# Reading a minibinder's interface with THEM4

The surface covered here combines a strand, the end of a helix with its following loop, and a stretch near the C-terminus. It belongs to acyl-coenzyme A thioesterase THEM4 from a Pseudomonadota bacterium, and the binder is an 81-residue miniprotein. Every structure and binding outcome below is computed, not measured.

Target: MLVNDDACFACGKRNPDGLRLEFSYTEDSRKAQTVFVPEKKHQGWQDIVHGGIILTLLDETMAKAAVRNGYTVLTGQIEARFKAPARVQEKLYCEAEVTEVKRSIVYARSSVSTESGLVIAEATAKMVIAKQSSALPELRS

Starting binder: DLEIEVDQGTFLWRDKGKTYIVRTFLWESKKGRYSMSAPLYDEEGDLIERYFEKRLKIENGKYVFKNAPPLLAKALKAVLN

Here is the predicted structure of the unmutated complex.
């Protein structure tokens, strides 16, 4: 059973140590988007954003694109290419979209860029469509 | 036009002796329009239908599911209306 308790590291509203990402969605293209300003606590090397934080942006935004398309998913594989370093305090734009759905797999791509248009990283993912357990129920309202 | 998620839900629904799981995701635009996504799962947890409505309508205080598959439309009426 996949349950949202708002404690997700990426988007959880009740996670004081998380990124608390907020997402928006385009009406016709079903893209998911978020904007994030990294802080000092997100650094790897001095004032350079840790690659894991960048990967978290890419992964979560792809999962949100899947939800927009009606699929609750778990990431099975992610492949990322880091093209430039991101700096603490520099606004980052992340967007993602579903590229294909085949059998039980949702394929997606995502990218992170700066306000000037510099691409920081790109990723693709294979995300498994999750089963839901009948042992559940009223999870949230 | 950009939309944000404003609600989500997960419901058990029984019909003709079978149990289903319906999840709902609701988004709102700046102009107050709503869109909705709703996957339907059978009692074994497999996704069997899904639905997306770009411009969700309300008539007489109730949601209208004009383009949903019949089983899912029945489920959505039962759990939301």

Replacements are always in the binder. Each variant is built from, and compared with, the running best, initially the starting design.

## The first two strands and nearby loops

Problem: Would D7Q/Q8N tighten or loosen the predicted grip on the target?

Solution: Loosen it greatly. In the first strand, D7 only grazes the target's S141, and Q8 its N4 and R140. The variant cannot be placed reliably on the target, a loss these faint contacts do not explain. The starting design stays.

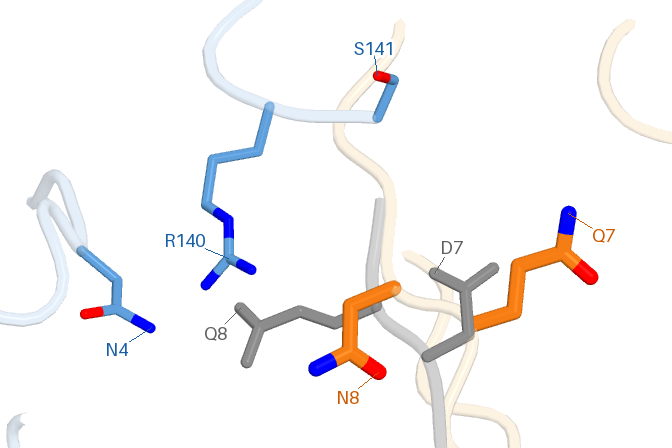
D7Q/Q8N laid onto the earlier pose near the target's N4, R140 and S141, with old side chains gray, new ones orange and target residues blue. Here and below, any dashes link polar atoms that lie close in one sampled model; the description keeps to bonds found in a majority of the models.

Problem: Is I4T/W27Y predicted to bind better or worse than the running best?

Solution: Better. T4 in the first strand keeps isoleucine's contact with the target's S24, and Y27 in the second keeps tryptophan's with the target's Y25 and R68. Binder T10 and I21 gain contact with the target's L136, and binder S37 hydrogen-bonds to the backbone of its V67. Smaller, more polar side chains may let the sheet settle closer, though neither replacement can be credited alone. Both carry forward.

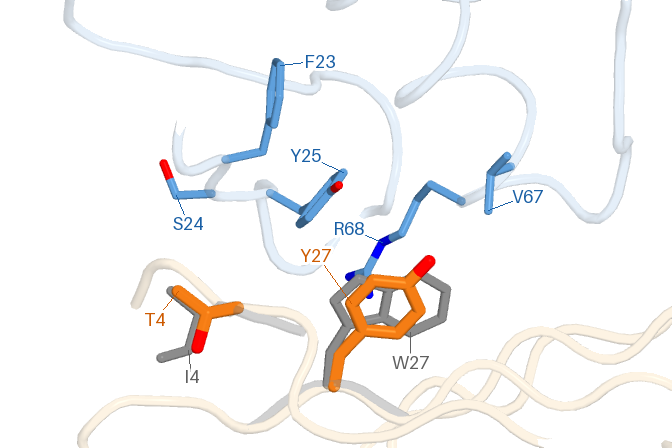
I4T/W27Y beside the target's S24, Y25 and R68.

Problem: Might Q8E/G45D be expected to bind more poorly?

Solution: Yes, poorer binding is expected. E8 gains a hydrogen bond to the target's N4, and binder E44 gains one involving the backbone at the target's K131. However, loop residue G45 has a backbone-to-backbone bond with the target's Q132, whereas D45 merely rests against that residue and its neighbours. Glycine's flexibility may permit the bond, but the two replacements are not separated. Neither is kept.

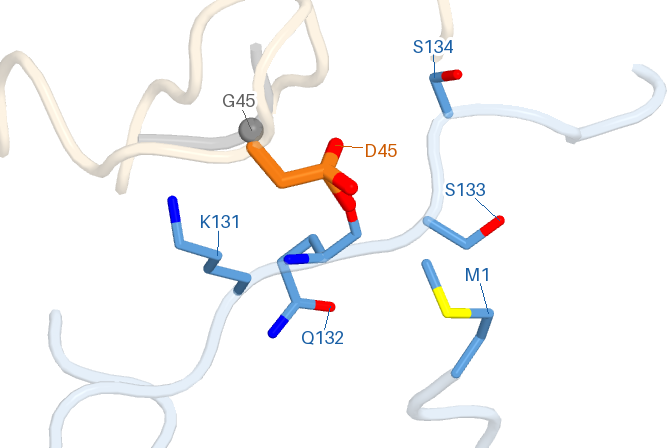
G45D beside the target's K131, Q132 and S133.

Problem: Would R23K tighten or loosen the modelled grip?

Solution: Tighten it. In the second strand, R23 hydrogen-bonds to the target's Q132. K23 lies against that residue instead and bonds to the backbone of the target's L2, while binder R50 gains contact with the target's G70. Lysine keeps the charge with a smaller tip, which may fit this space more easily. R23K joins the running best.

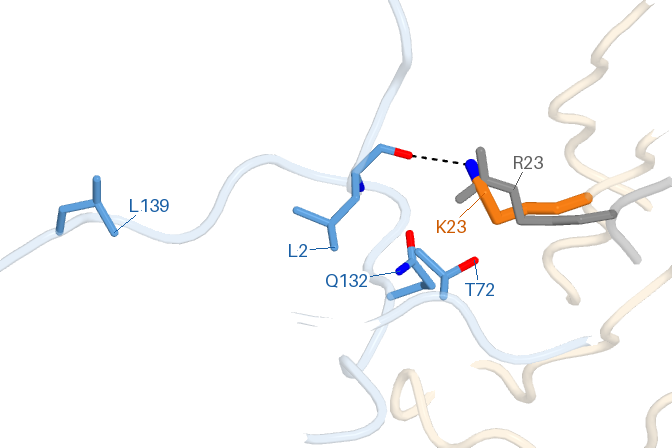
R23K with the target's L2, T72, Q132 and L139.

## Around the target's E27 and helix end

Problem: Should D1E/R50M bind better or worse than the running best?

Solution: Worse; predicted binding drops. At the binder's tip, E1 keeps a backbone bond to the target's E27 and eases the closeness of their like charges. In the fourth strand, M50 still touches the target's G70 and Y71 but cannot make arginine's hydrogen bonds to Y71 and the N69 backbone. Binder S37 also loses its bonds to the target's V67 and G70 backbone. These losses may contribute, though neither replacement is isolated. The pair is dropped.

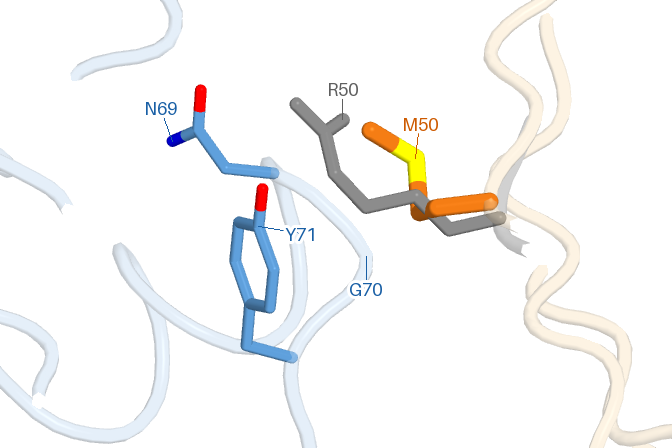
R50M beside the target's N69, G70 and Y71.

Problem: Might E3R/I58R be expected to weaken binding?

Solution: Yes, severely, and the prediction settles on no dependable arrangement. E3 pairs its backbone with the target's Y25 and forms a salt bridge with its R68, despite lying near the negative E27. Arginine would turn that bridge into repulsion. This is the likelier cause, since loop residue I58 has no consistent target contact, but I58R could affect the fold. The running best stands.

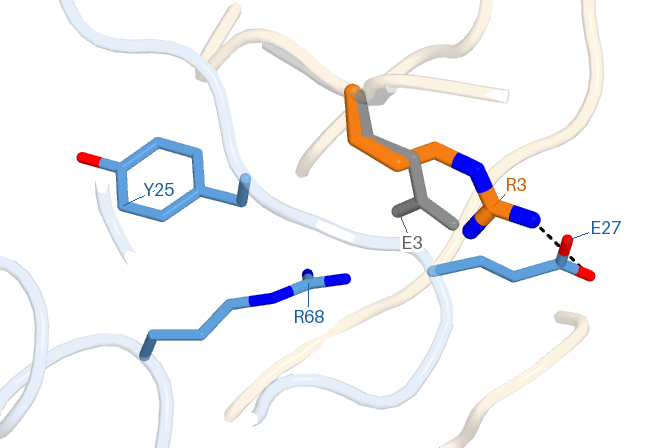
E3R with the target's Y25, E27 and R68.

Problem: Would Q8R/K54R tighten or loosen the predicted grip?

Solution: Neither, likely. Loop residue K54 lies against the target's E27, and R54 makes a salt bridge with it. Meanwhile, R8 exchanges contact with the target's N4 for an unfavorable approach to its positive K64, and binder K23 loses its bond to the target's L2. Gains and losses may cancel. The pair is not kept.

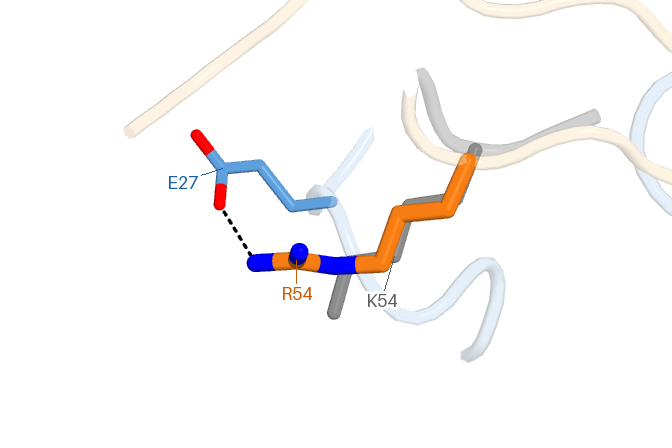
K54R beside the target's E27.

Problem: Is P39S predicted to bind better or worse than the running best?

Solution: Better. Both proline and serine at this third-strand position only skim the target's G70, so contacts do not explain the gain. Serine restores the backbone NH that proline lacks, which might steady the binder's sheet. P39S carries forward.

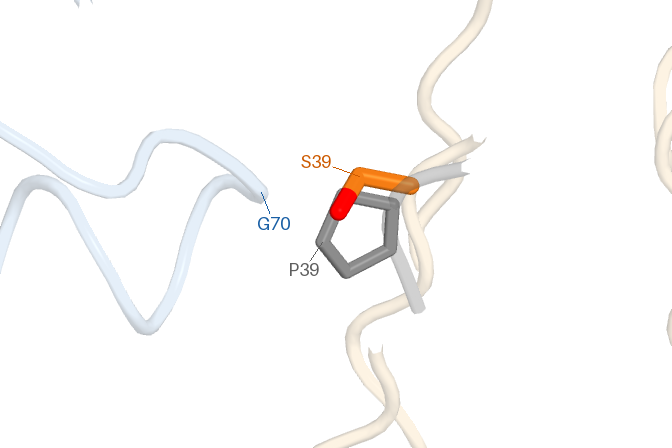
P39S near the target's G70.

Problem: Might Q8K/R50G be expected to bind more poorly?

Solution: No; it should bind better. K8 only brushes the target's N4 and D6. G50 gives up arginine's hydrogen bonds and close contact at the target's N69 to Y71, and binder S37 loses bonds to the target's R68 and G70 backbone. Binder D1 and E3, however, gain contact with the target's E27.

R50's bonds thus appear dispensable, so their loss alone is a weak explanation for D1E/R50M. Removing bulk may let the binder reseat, or lysine may suit the nearby acidic D6 of the target. Both replacements are kept, with the credit unresolved.

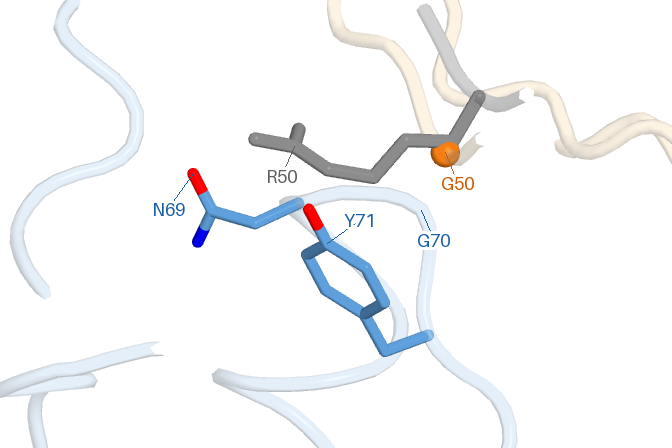
R50G beside the target's N69, G70 and Y71.

Problem: Would L12V/S37E tighten or loosen the computed grip?

Solution: Loosen it sharply, leaving the binder's placement uncertain. L12 in the first strand touches the target's L139, which valine may be too short to reach. S37 in the third strand sits against the target's R68 and bonds to its V67 backbone. Glutamate is larger and would put a charge near backbone carbonyl oxygens. Either replacement could be responsible, and neither is kept.

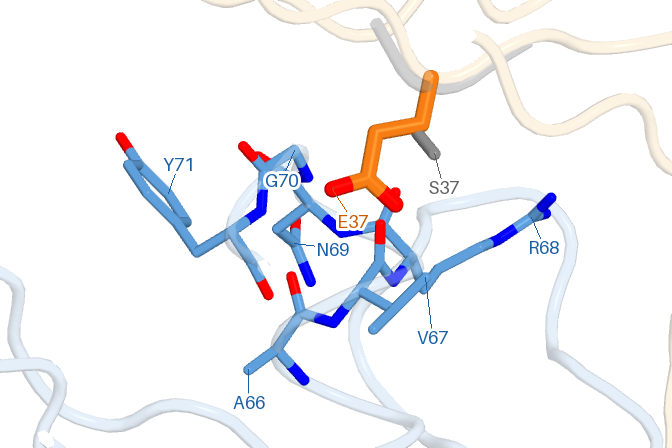
L12V/S37E laid onto the earlier pose, showing S37E near the target's V67, R68 and G70.

Problem: Should K54N bind better or worse than the running best?

Solution: Much worse, with no trustworthy complex predicted. K54 reaches the target's E27, whereas asparagine is shorter and neutral. Since arginine is tolerated here alongside Q8R, a long, positive side chain seems to suit this acidic loop. K54 stays.

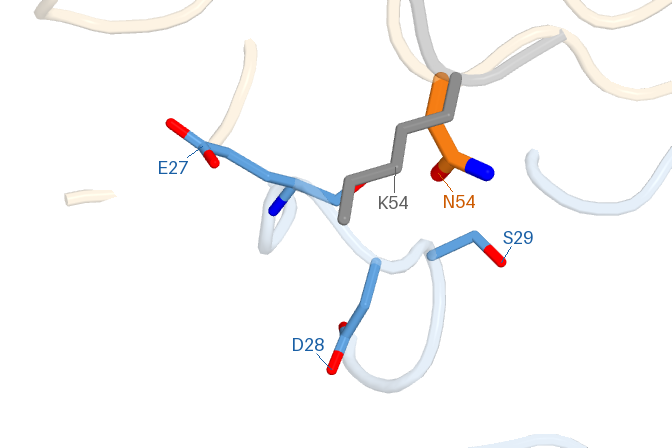
K54N laid onto the earlier pose near the target's E27, D28 and S29.

## The binder's sheet and the loop at the target's K131

Problem: Might E44F/L47M be expected to bind more poorly?

Solution: Yes, predicted binding falls. Loop residue E44 makes a backbone hydrogen bond with the target's K131, while F44 has only glancing contact with K131 and Q132 there. M47 retains leucine's contacts with the target's Y71 and I129. The lost bond is the clearer suspect, although methionine's flexibility could also cost something. The pair is dropped.

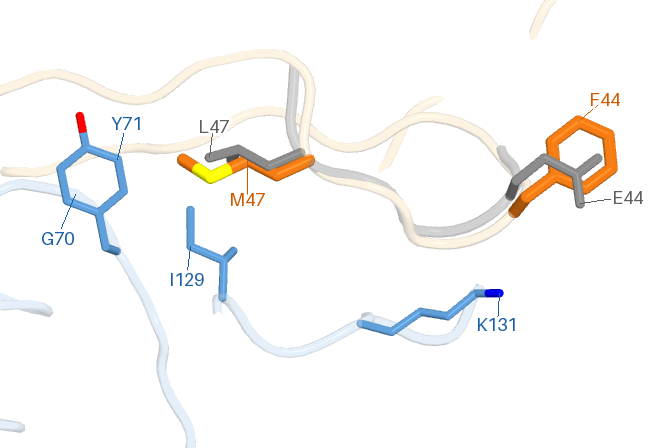
E44F/L47M with the target's Y71, I129 and K131.

Problem: Would Y27F tighten or loosen the predicted grip?

Solution: Loosen it a great deal. Both rings lie against the target's Y25 and R68, but binder E3 loses contact with the target's E27, and binder S37 with its R68. Only a hydroxyl is removed, and no direct hydrogen bond to the target accounts for its importance. It may help position neighbouring residues. Y27 stays.

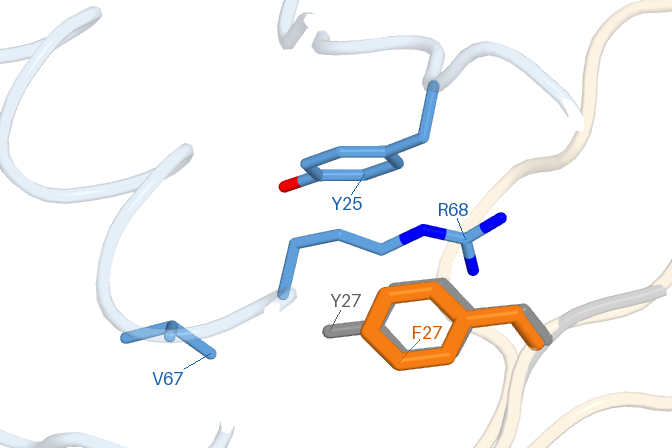
Y27F beside the target's Y25, V67 and R68.

Problem: Is L2M/A38M predicted to bind better or worse than the running best?

Solution: Neither; it is about the same. In the first strand, M2 keeps leucine's contacts with the target's S24 and T26 and adds its Y25 and Q33. In the third, M38 remains as marginal to the target's G70 as alanine. Touching more residues brings no clear benefit here, and the pair is not kept.

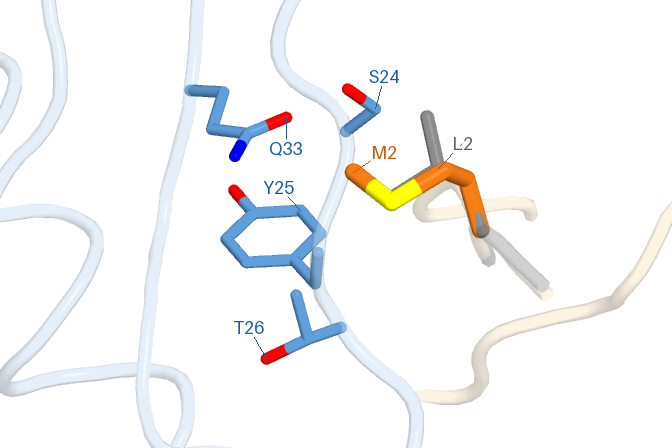
L2M with the target's S24, Y25, T26 and Q33.

Problem: Might R33K be expected to bind more poorly?

Solution: No; binding should be similar. R33 in the third strand forms a salt bridge with the target's E27, while K33 makes no lasting contact. The bridge appears optional, perhaps because lysine preserves the charge and binder K54 is nearby. The running best is unchanged.

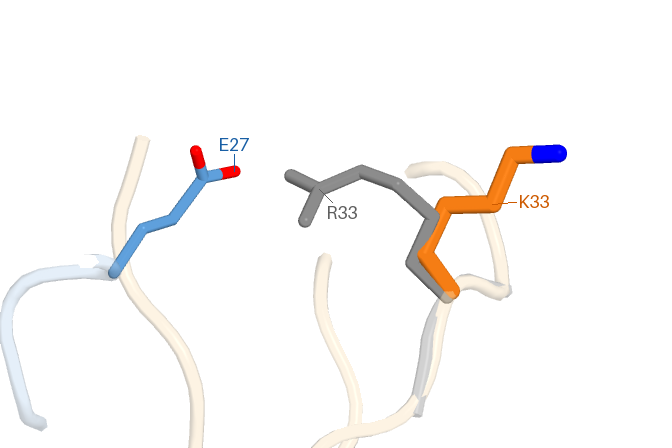
R33K near the target's E27.

Problem: Would Y41A tighten or loosen the modelled grip?

Solution: Loosen it greatly. Both residues at this third-strand position touch the target's Q132, so the identity of the partner explains little. Alanine offers far less surface, and the tyrosine ring may also brace the neighbouring binder loop. Y41 stays.

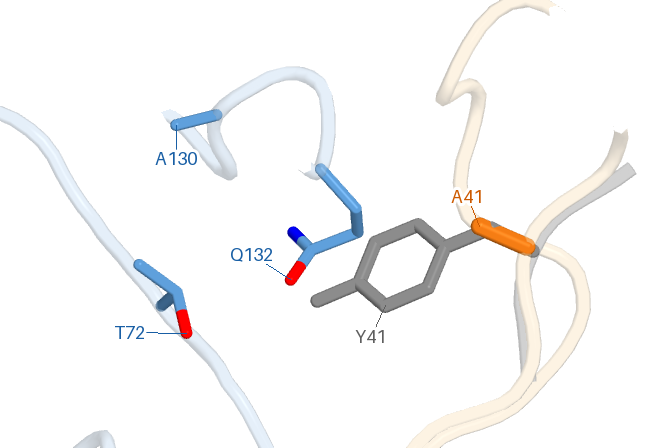
Y41A with the target's T72, A130 and Q132.

## What this surface wants

The best design carries I4T/Q8K/R23K/W27Y/P39S/R50G. It is predicted to bind far better than the start, with a confidently modelled interface.

Final binder: DLETEVDKGTFLWRDKGKTYIVKTFLYESKKGRYSMSASLYDEEGDLIEGYFEKRLKIENGKYVFKNAPPLLAKALKAVLN

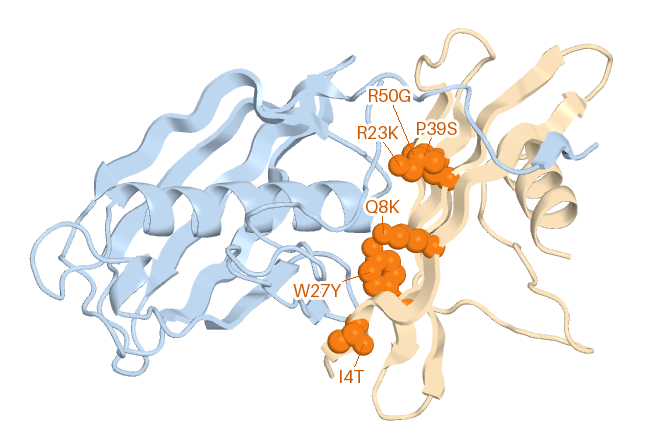
The final complex, with the target pale blue, the binder pale orange and side chains that differ from the start as orange spheres.

Around the target's R68, the predictions favor tyrosine at binder position 27 and, less certainly, an acid at 3 and a small hydrogen-bonding residue at 37. Beside the target's E27, they favor a long, positive side chain at binder position 54, while 33 accepts lysine or arginine.

At the target's K131 and Q132, they favor binder K23, the large ring of Y41 and, tentatively, the backbone bonds of E44 and G45. Binder position 39 does better with serine than proline. Binder T4, K8 and G50 are supported only as members of pairs.

The clearest things to avoid are removing the hydroxyl from binder Y27, shrinking Y41 to alanine and making K54 short and neutral. Paired replacements also caution against a positive charge at binder position 3 or an acid at 37 or 45.